# Side-chain replacements in a minibinder against a DUF6705 protein

The target is a DUF6705 domain-containing protein from Flavobacteriales.

Target sequence: MKNILVIILALSINQLLGQNCTSYTEVPLRTWTDIPENQCYYLKDIDNEFVDYSGTWKGTWNNKTIYITFSKVSAHYDDFDKYYEDVLIGKFKVLDMSGGVLFDNTNSSAKPKIRGGGPVKDQSKYSFSYTDRDICNIGGRIEISFSNPSKTQLNWKYSQDSQMIYPSCPYYGSANFPEALPKSTVLTKQ

Starting binder sequence: GSPYLKNPPPKRAVKEVVDEALRLYAEGKSLEEIERLLRERSGLPLEIIQVIVAFVEKYAEDGPNDRKHFVELVLAQFYDDVD

Computed backbone of the complex, before any changes:
């Protein structure tokens, strides 16, 4: 009885302690080998690549204006691959020609629709996954890269995936299916 | 009606089947054979398997970024909350 109680208590303590790393094994953000699971590995932005992407960027398309704010989240835990990583996230607001708000996910409590996947191997690009739960979970891959040496302009490319749209979607069969993000544009740092 | 599954499989099971699909594609299996093998082996709902097979060629490039995007795509179509 006493030994069983001590074992149960010890297991509970280990579970609590095992949720947090006391130290990390840091590896560069641009590591392309498999990262061991559950060993406190951390893909870290050691070279500070994210500082130049961070901030608010402006673009236009189809008589709409988008403001995208990129920010770094340090040591984000990847629950699928069981390691930590620095990632960028993006939050945006889209305005019509009159300044009316068409789309807005800048709410601080909202889950980011644009979540960093990491640098693109062997390229000066960063990629994101985009999923928009306000537009029937449409989404795809976003890639950004600097278009000029002063890093004041970004090439933006969004490849929307061909997804099944169900009749429960408010926009099912619409001739003007919502487009919150441009497919290709140049963003200017604000 | 929600487009999401009521009792979806664990998200890690989807990741594992995505990884298997990519491996089978790298081995030179046809898309038809990949679908058959995943249907026989995985226990996932057919609609999930069909999406995986539909996109495996597009996401067959090397690197962890492509796998993450692929998993996110599959989850986005069937799950209420994508992490």
């Amino acid at each position: 009885m006493k030994n069983i109680l001590v074992i149960i208590l010890a297991l509970s303590i280990n579970q609590l302690l095992g949720q947090n790393c006391t130290s990390y094994t840091e590896v560069p953000l641009r590591t392309w080998t498999d990262i061991p699971e559950n060993q406190c590995y951390y893909l870290k932005d050691i070279d500070n690549e994210f500082v130049d992407y961070s901030g608010t960027w402006k673009g236009t398309w189809n008589n709409k204006t988008i403001y995208i704010t990129f920010s770094k989240v340090s040591a984000h835990y990847d629950d699928f691959d069981k390691y930590y990583e620095d990632v960028l996230i993006g939050k945006f607001k889209v305005l019509d020609m009159s300044g009316g708000v068409l789309f807005d996910n800048t709410n601080s409590s909202a889950k980011p629709k644009i979540r960093g996947g990491g640098p693109v191997k062997d390229q000066s690009k960063y990629s994101f996954s985009y999923t928009d739960r306000d537009i029937c979970n449409i989404g795809g891959r976003i890639e950004i890269s600097f278009s000029n040496p002063s890093k004041t302009q970004l090439n933006w490319k969004y490849s929307q995936d061909s997804q099944m749209i169900y009749p429960s979607c408010p926009y099912y069969g619409s001739a003007n299916f919502p487009e919150a993000l441009p497919k290709s544009t140049v963003l200017t740092k604000q | 009606g929600s487009p999401y599954l009521k009792n979806p499989p664990p998200k890690r099971a989807v990741k594992e089947v995505v990884d298997e699909a990519l491996r089978l594609y790298a081995e030179g299996k046809s898309l038809e054979e990949i679908e058959r093998l995943l249907r026989e082996r995985s226990g996932l709902p057919l609609e999930i398997i069909q999406v995986i097979v539909a996109f495996v060629e597009k996401y067959a490039e090397d690197g962890p970024n492509d796998r993450k995007h692929f998993v996110e795509l599959v989850l986005a179509q069937f799950y209420d909350d994508v992490d």

Every structure and binding outcome described here is computed rather than measured.

## Binder helices 3 and 4

The K58Q mutant is expected to bind about as tightly as the starting binder, which remains the working design. Binder Lys58, in helix 3, forms a salt bridge with target Asp161, whereas the neutral glutamine finds no stable partner. The bridge appears dispensable in this background.

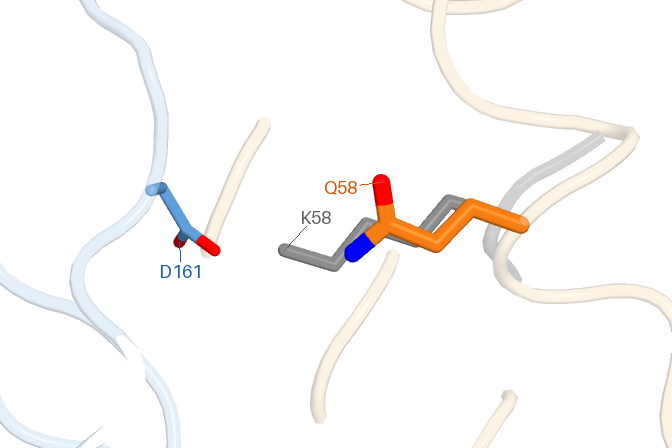
K58Q beside target Asp161, with the old side chain in gray, the new one in orange and the target residue in blue. These views use one predicted model apiece and draw its polar contacts as dashes; a bond that most other predictions lack is treated as absent in the text.

Were the binder to take on H69S, the predicted result would be little change in binding. His69, in helix 4, hydrogen-bonds to target Ser127 and Ser129 and rests against target Phe128 and Arg141. Serine keeps only the bond to Ser129, which binder Glu72 now also reaches. The histidine ring seems to add little net benefit, but the replacement is not kept.

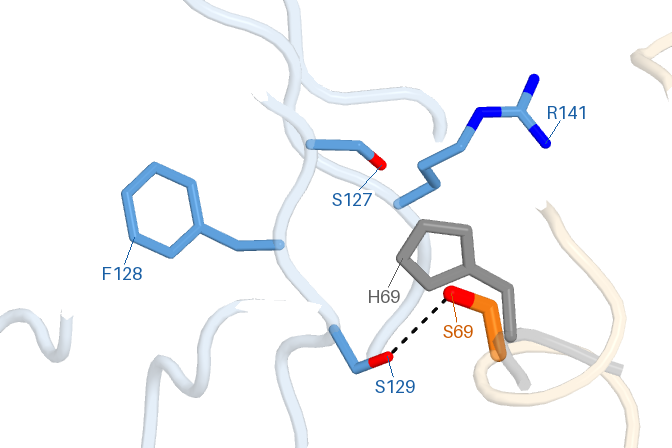
H69S with target Ser127, Phe128, Ser129 and Arg141.

Consider F55L with L73D, a pair predicted to worsen binding. Phe55 in helix 3 lies against target Asp161 and Ser162, and Leu73 in helix 4 against target Asp161 and Gln163. The mutant cannot be placed reliably, so its contacts are unknown. A new carboxylate near Asp161 could be repelled, although neither replacement is tested alone.

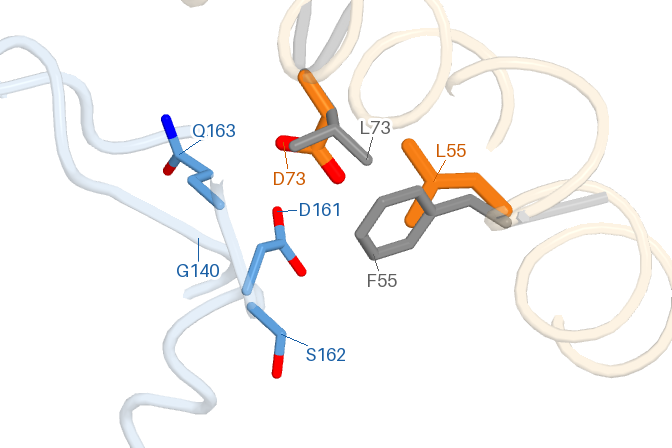
F55L and L73D laid onto the earlier design's pose, with target Gly140, Asp161, Ser162 and Gln163.

## Helix 1 and the terminal loops

In a word, the prediction for R12K is neutral. Arg12, in helix 1, forms a salt bridge with target Glu37 and a hydrogen bond to the backbone of target Phe80. Lysine retains the charge but neither interaction, suggesting that they contribute little.

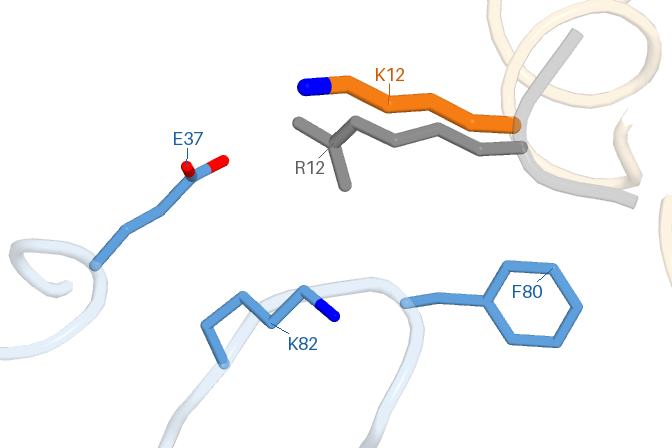
R12K with target Glu37, Phe80 and Lys82.

One would expect the V82D mutant to bind about as tightly as the working design. Neither valine nor aspartate makes lasting contact with the target from this position in the binder's C-terminal loop, which fits the indifference to added charge.

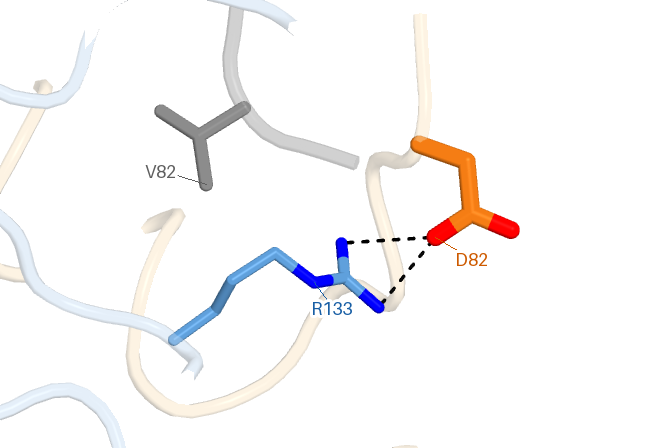
V82D near target Arg133, with the old binder laid onto the new pose.

Were the binder to carry Y79F and D81L, the modelled result would be weaker binding. In the same loop, binder Tyr79 grazes target Asn137 and binder Asp81 grazes target Lys111. The mutant lacks a hydroxyl and a carboxylate, and its placement is uncertain. Such marginal contacts do not clearly explain the loss or assign it to either replacement.

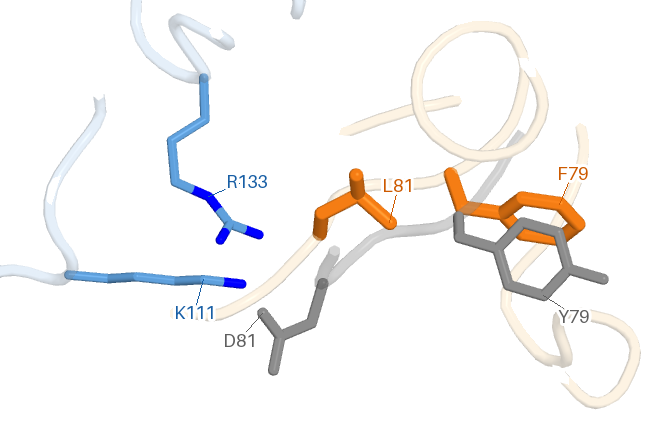
Y79F and D81L laid onto the earlier design's pose, with target Lys111 and Arg133.

Consider S2A with R12K, which together leave predicted binding about the same. Binder residue 2, in the N-terminal loop, shifts its faint contact from target Ser168 to Tyr166, and Lys12 again has no stable partner. Binder Glu72 trades its salt bridge with target Arg115 for a hydrogen bond to Ser129, while binder Lys11 and Leu75 leave target Phe80. The working design is still the starting sequence.

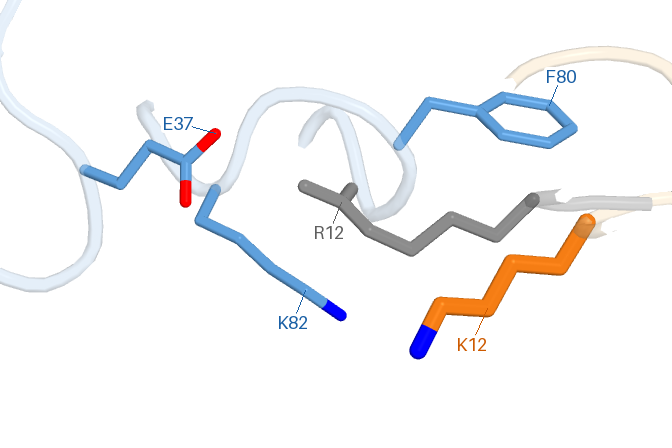
The R12K replacement of this pair, with target Glu37, Phe80 and Lys82.

## The helical face and the N-terminus

Summed up in a word, the computed outcome of D66I is better. Asp66, in helix 4, forms a salt bridge with target Arg141, which isoleucine only brushes. Binder Glu61 takes over that bridge, despite approaching the like-charged target Glu143, and binder Lys58 gains a hydrogen bond to the backbone of target Ser159. The benefit may come from this rearrangement more than from isoleucine's own contact. D66I enters the working design.

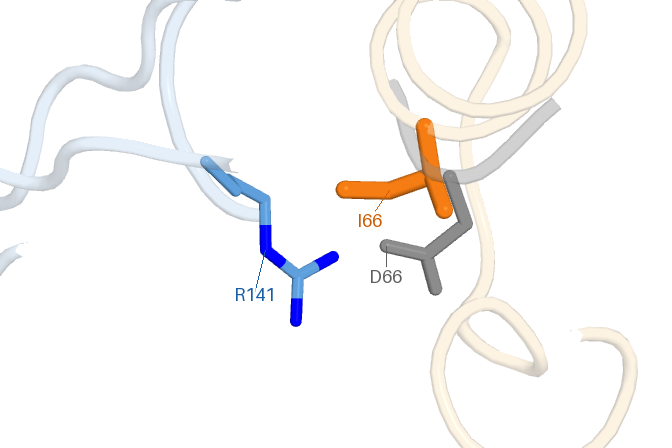
D66I with target Arg141.

One would expect the Y59K mutant to bind far more weakly than this working design. Tyr59, in helix 3, leans on target Asp161 and hydrogen-bonds to it. Lysine, despite its complementary charge, holds no stable contact, and neighbouring Lys58 loses its hydrogen bonds to target Ser159. The rigid ring probably helps organize this patch.

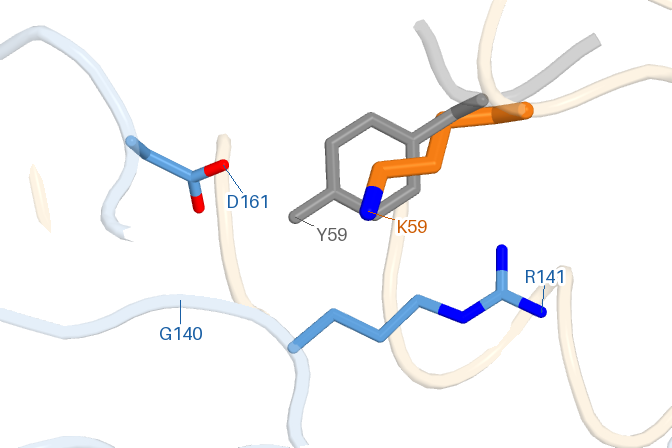
Y59K with target Gly140, Arg141 and Asp161.

Were K58A introduced, predicted binding would weaken. Binder Lys58 now hydrogen-bonds to the backbone and side chain of target Ser159, besides pairing with Asp161. Alanine, short and nonpolar, supplies none of this.

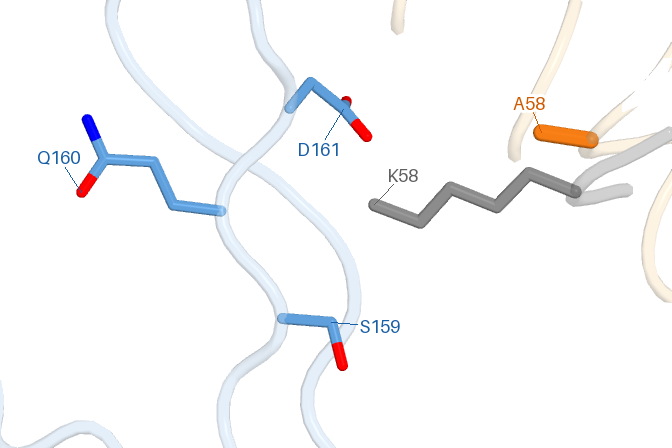
K58A with target Ser159, Gln160 and Asp161.

Consider E72D, which worsens modelled binding. The shorter acid in helix 4 keeps the salt bridge with target Arg115 and adds a hydrogen bond to target Ser129, but binder Lys11 and Leu75 lose contact with target Phe80. That is at best a partial explanation, since the same loss is tolerated in the S2A and R12K double mutant.

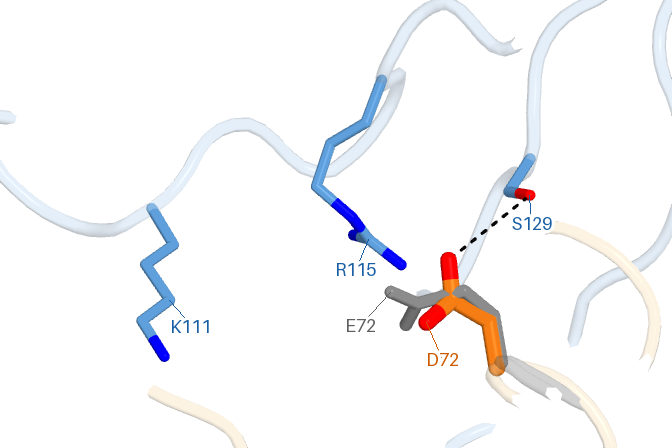
E72D with target Lys111, Arg115 and Ser129.

For G1Y, the one-word prediction is worse. The binder's N-terminal glycine hydrogen-bonds through its backbone to target Ser168. Tyrosine instead settles against target Tyr166 and Pro167, and binder Lys58 loses its bond to the target Ser159 backbone. The added packing apparently does not repay the lost polar contacts.

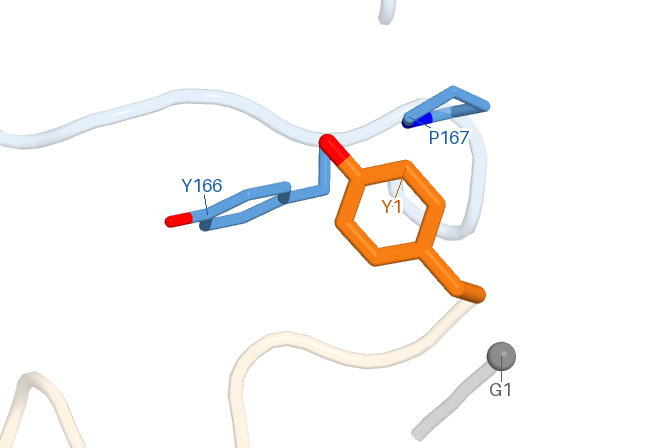
G1Y with target Tyr166 and Pro167.

## Around the turn between helices 3 and 4

The R67K mutant would be expected to bind more weakly than the working design. Arg67, in helix 4, forms a salt bridge with target Asp34 that lysine does not sustain. The reach and shape of the guanidinium group may therefore matter beyond its charge.

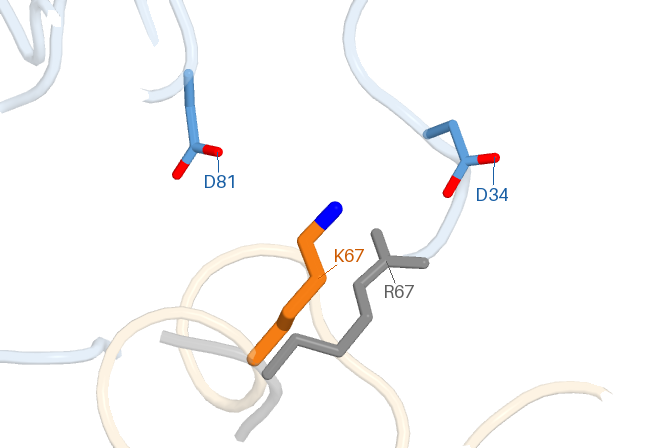
R67K with target Asp34 and Asp81.

Were the working design, now carrying Ile66, to take on K58Q, the result would be a predicted drop in binding. Glutamine only skims target Arg141 and Asp161, giving up the salt bridge and the hydrogen bonds to target Ser159. A replacement that is neutral in the starting binder thus becomes costly, plausibly because Lys58 now does more.

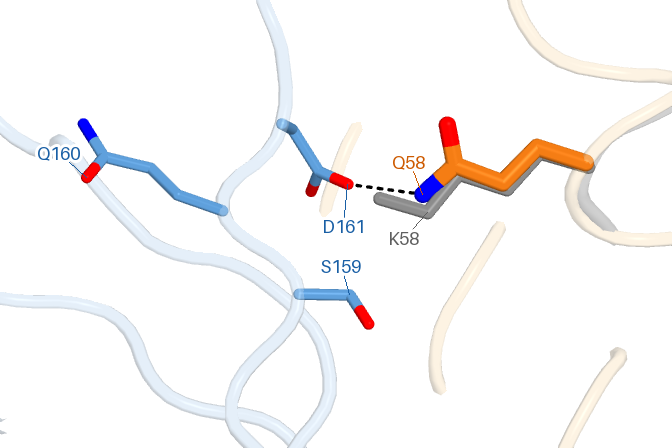
K58Q with target Ser159, Gln160 and Asp161.

Consider D62L, which is computed to weaken binding greatly. Asp62, in the binder's connecting loop, forms a salt bridge with target Lys121, whereas leucine lies against target Arg141. Binder Glu61 loses its bridge to that arginine, and binder Lys58 its bonds to target Ser159. The leucine appears both to remove an anchor and to disturb the adjacent polar network.

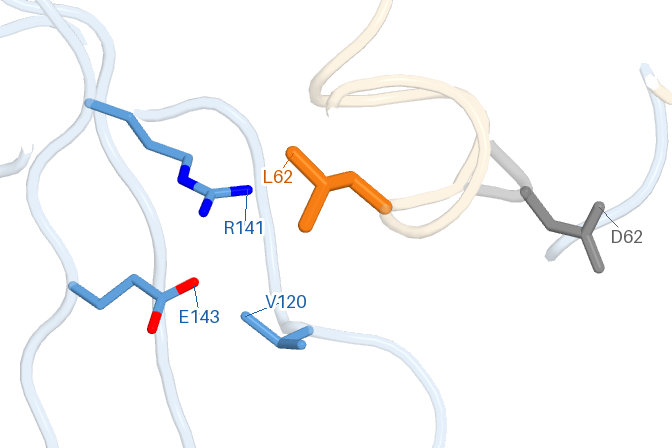
D62L with target Val120, Arg141 and Glu143, the old binder laid onto the new pose.

## Along helix 4 and the adjoining helix 3

Taken together, F55N and E72R are, in short, predicted to be far better. Binder Asn55 preserves the phenylalanine's packing against target Asp161 and Ser162 and adds a hydrogen bond to the Ser162 backbone, suiting this polar surface. The charge reversal at binder position 72 swaps a salt bridge with target Arg115 for one with target Asp78, although the like-charged Arg115 stays close. Elsewhere, binder Tyr4 gains a hydrogen bond to target Arg133, while binder Glu61 releases target Arg141. Neither replacement can be credited alone, and both enter the working design.

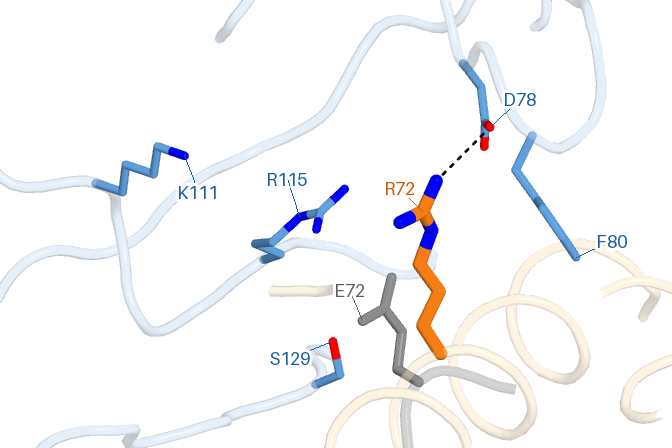
The E72R replacement of this pair, with target Asp78, Phe80, Lys111, Arg115 and Ser129.

One would expect the F78L mutant to bind less tightly than the updated working design. Phe78, in helix 4, makes glancing contact with target Tyr166, and leucine makes none that persists. Binder Leu73 and Gln77 gain contacts, but binder Tyr4 loses its hydrogen bonds to target Arg133 and Asn137. The ring may act indirectly, by supporting the binder's N-terminal loop.

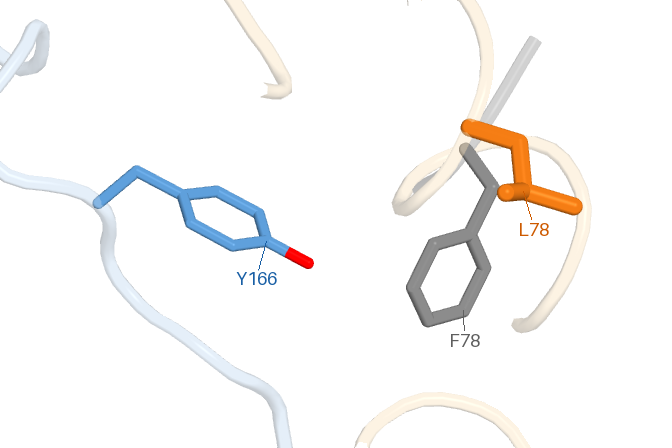
F78L with target Tyr166.

Were the binder to take on H69I, the predicted result would be improved binding. Here binder His69 lies along target Arg115 to Gly117 and hydrogen-bonds to target Ser129 and the Gly116 backbone. Isoleucine forgoes those bonds and fits against target Gly117, Ser127, Phe128 and Ser129, while binder Glu61 and Asp62 regain their bridges to target Arg141 and Lys121, respectively. Given the earlier tolerance of serine, histidine seems dispensable, and a branched nonpolar group may fit these strands better. H69I is kept.

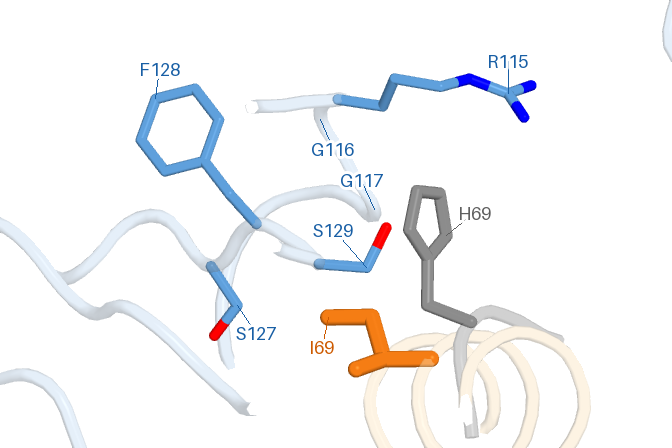
H69I with target Arg115 to Gly117 and Ser127 to Ser129.

## The interface as a whole

The best design overall carries F55N, D66I, H69I and E72R. It is predicted to bind far better than the starting binder, with a confidently modelled interface.

Final binder sequence: GSPYLKNPPPKRAVKEVVDEALRLYAEGKSLEEIERLLRERSGLPLEIIQVIVANVEKYAEDGPNIRKIFVRLVLAQFYDDVD

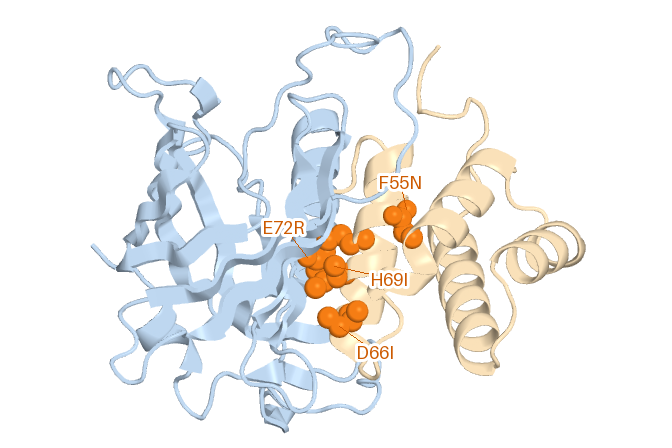
The final complex, with the target in pale blue, the binder in pale orange and the side chains that differ from the start as orange spheres.

Against the target's strands, the predictions favor isoleucine at binder positions 66 and 69, facing target Arg141 and the patch formed by Gly117 and Ser127 to Ser129. Along target Ser159 to Ser162, they favor hydrogen-bonding side chains: binder Lys58, Tyr59 and Asn55. Asn55 is supported only jointly with binder Arg72, which in the final complex hydrogen-bonds to target Ser129 and the backbone of Arg115 and Gly116 instead of bridging to Asp78. Charge pairing is favored between binder Asp62 and target Lys121, and between binder Arg67 and target Asp34.

The predictions disfavor trimming or neutralizing binder Lys58 once it engages target Ser159, as well as lysine at binder position 59, leucine at 62 and tyrosine at 1. The pairs F55L with L73D and Y79F with D81L are also disfavored. Chemical similarity is no safeguard, since R67K, E72D and F78L all weaken predicted binding.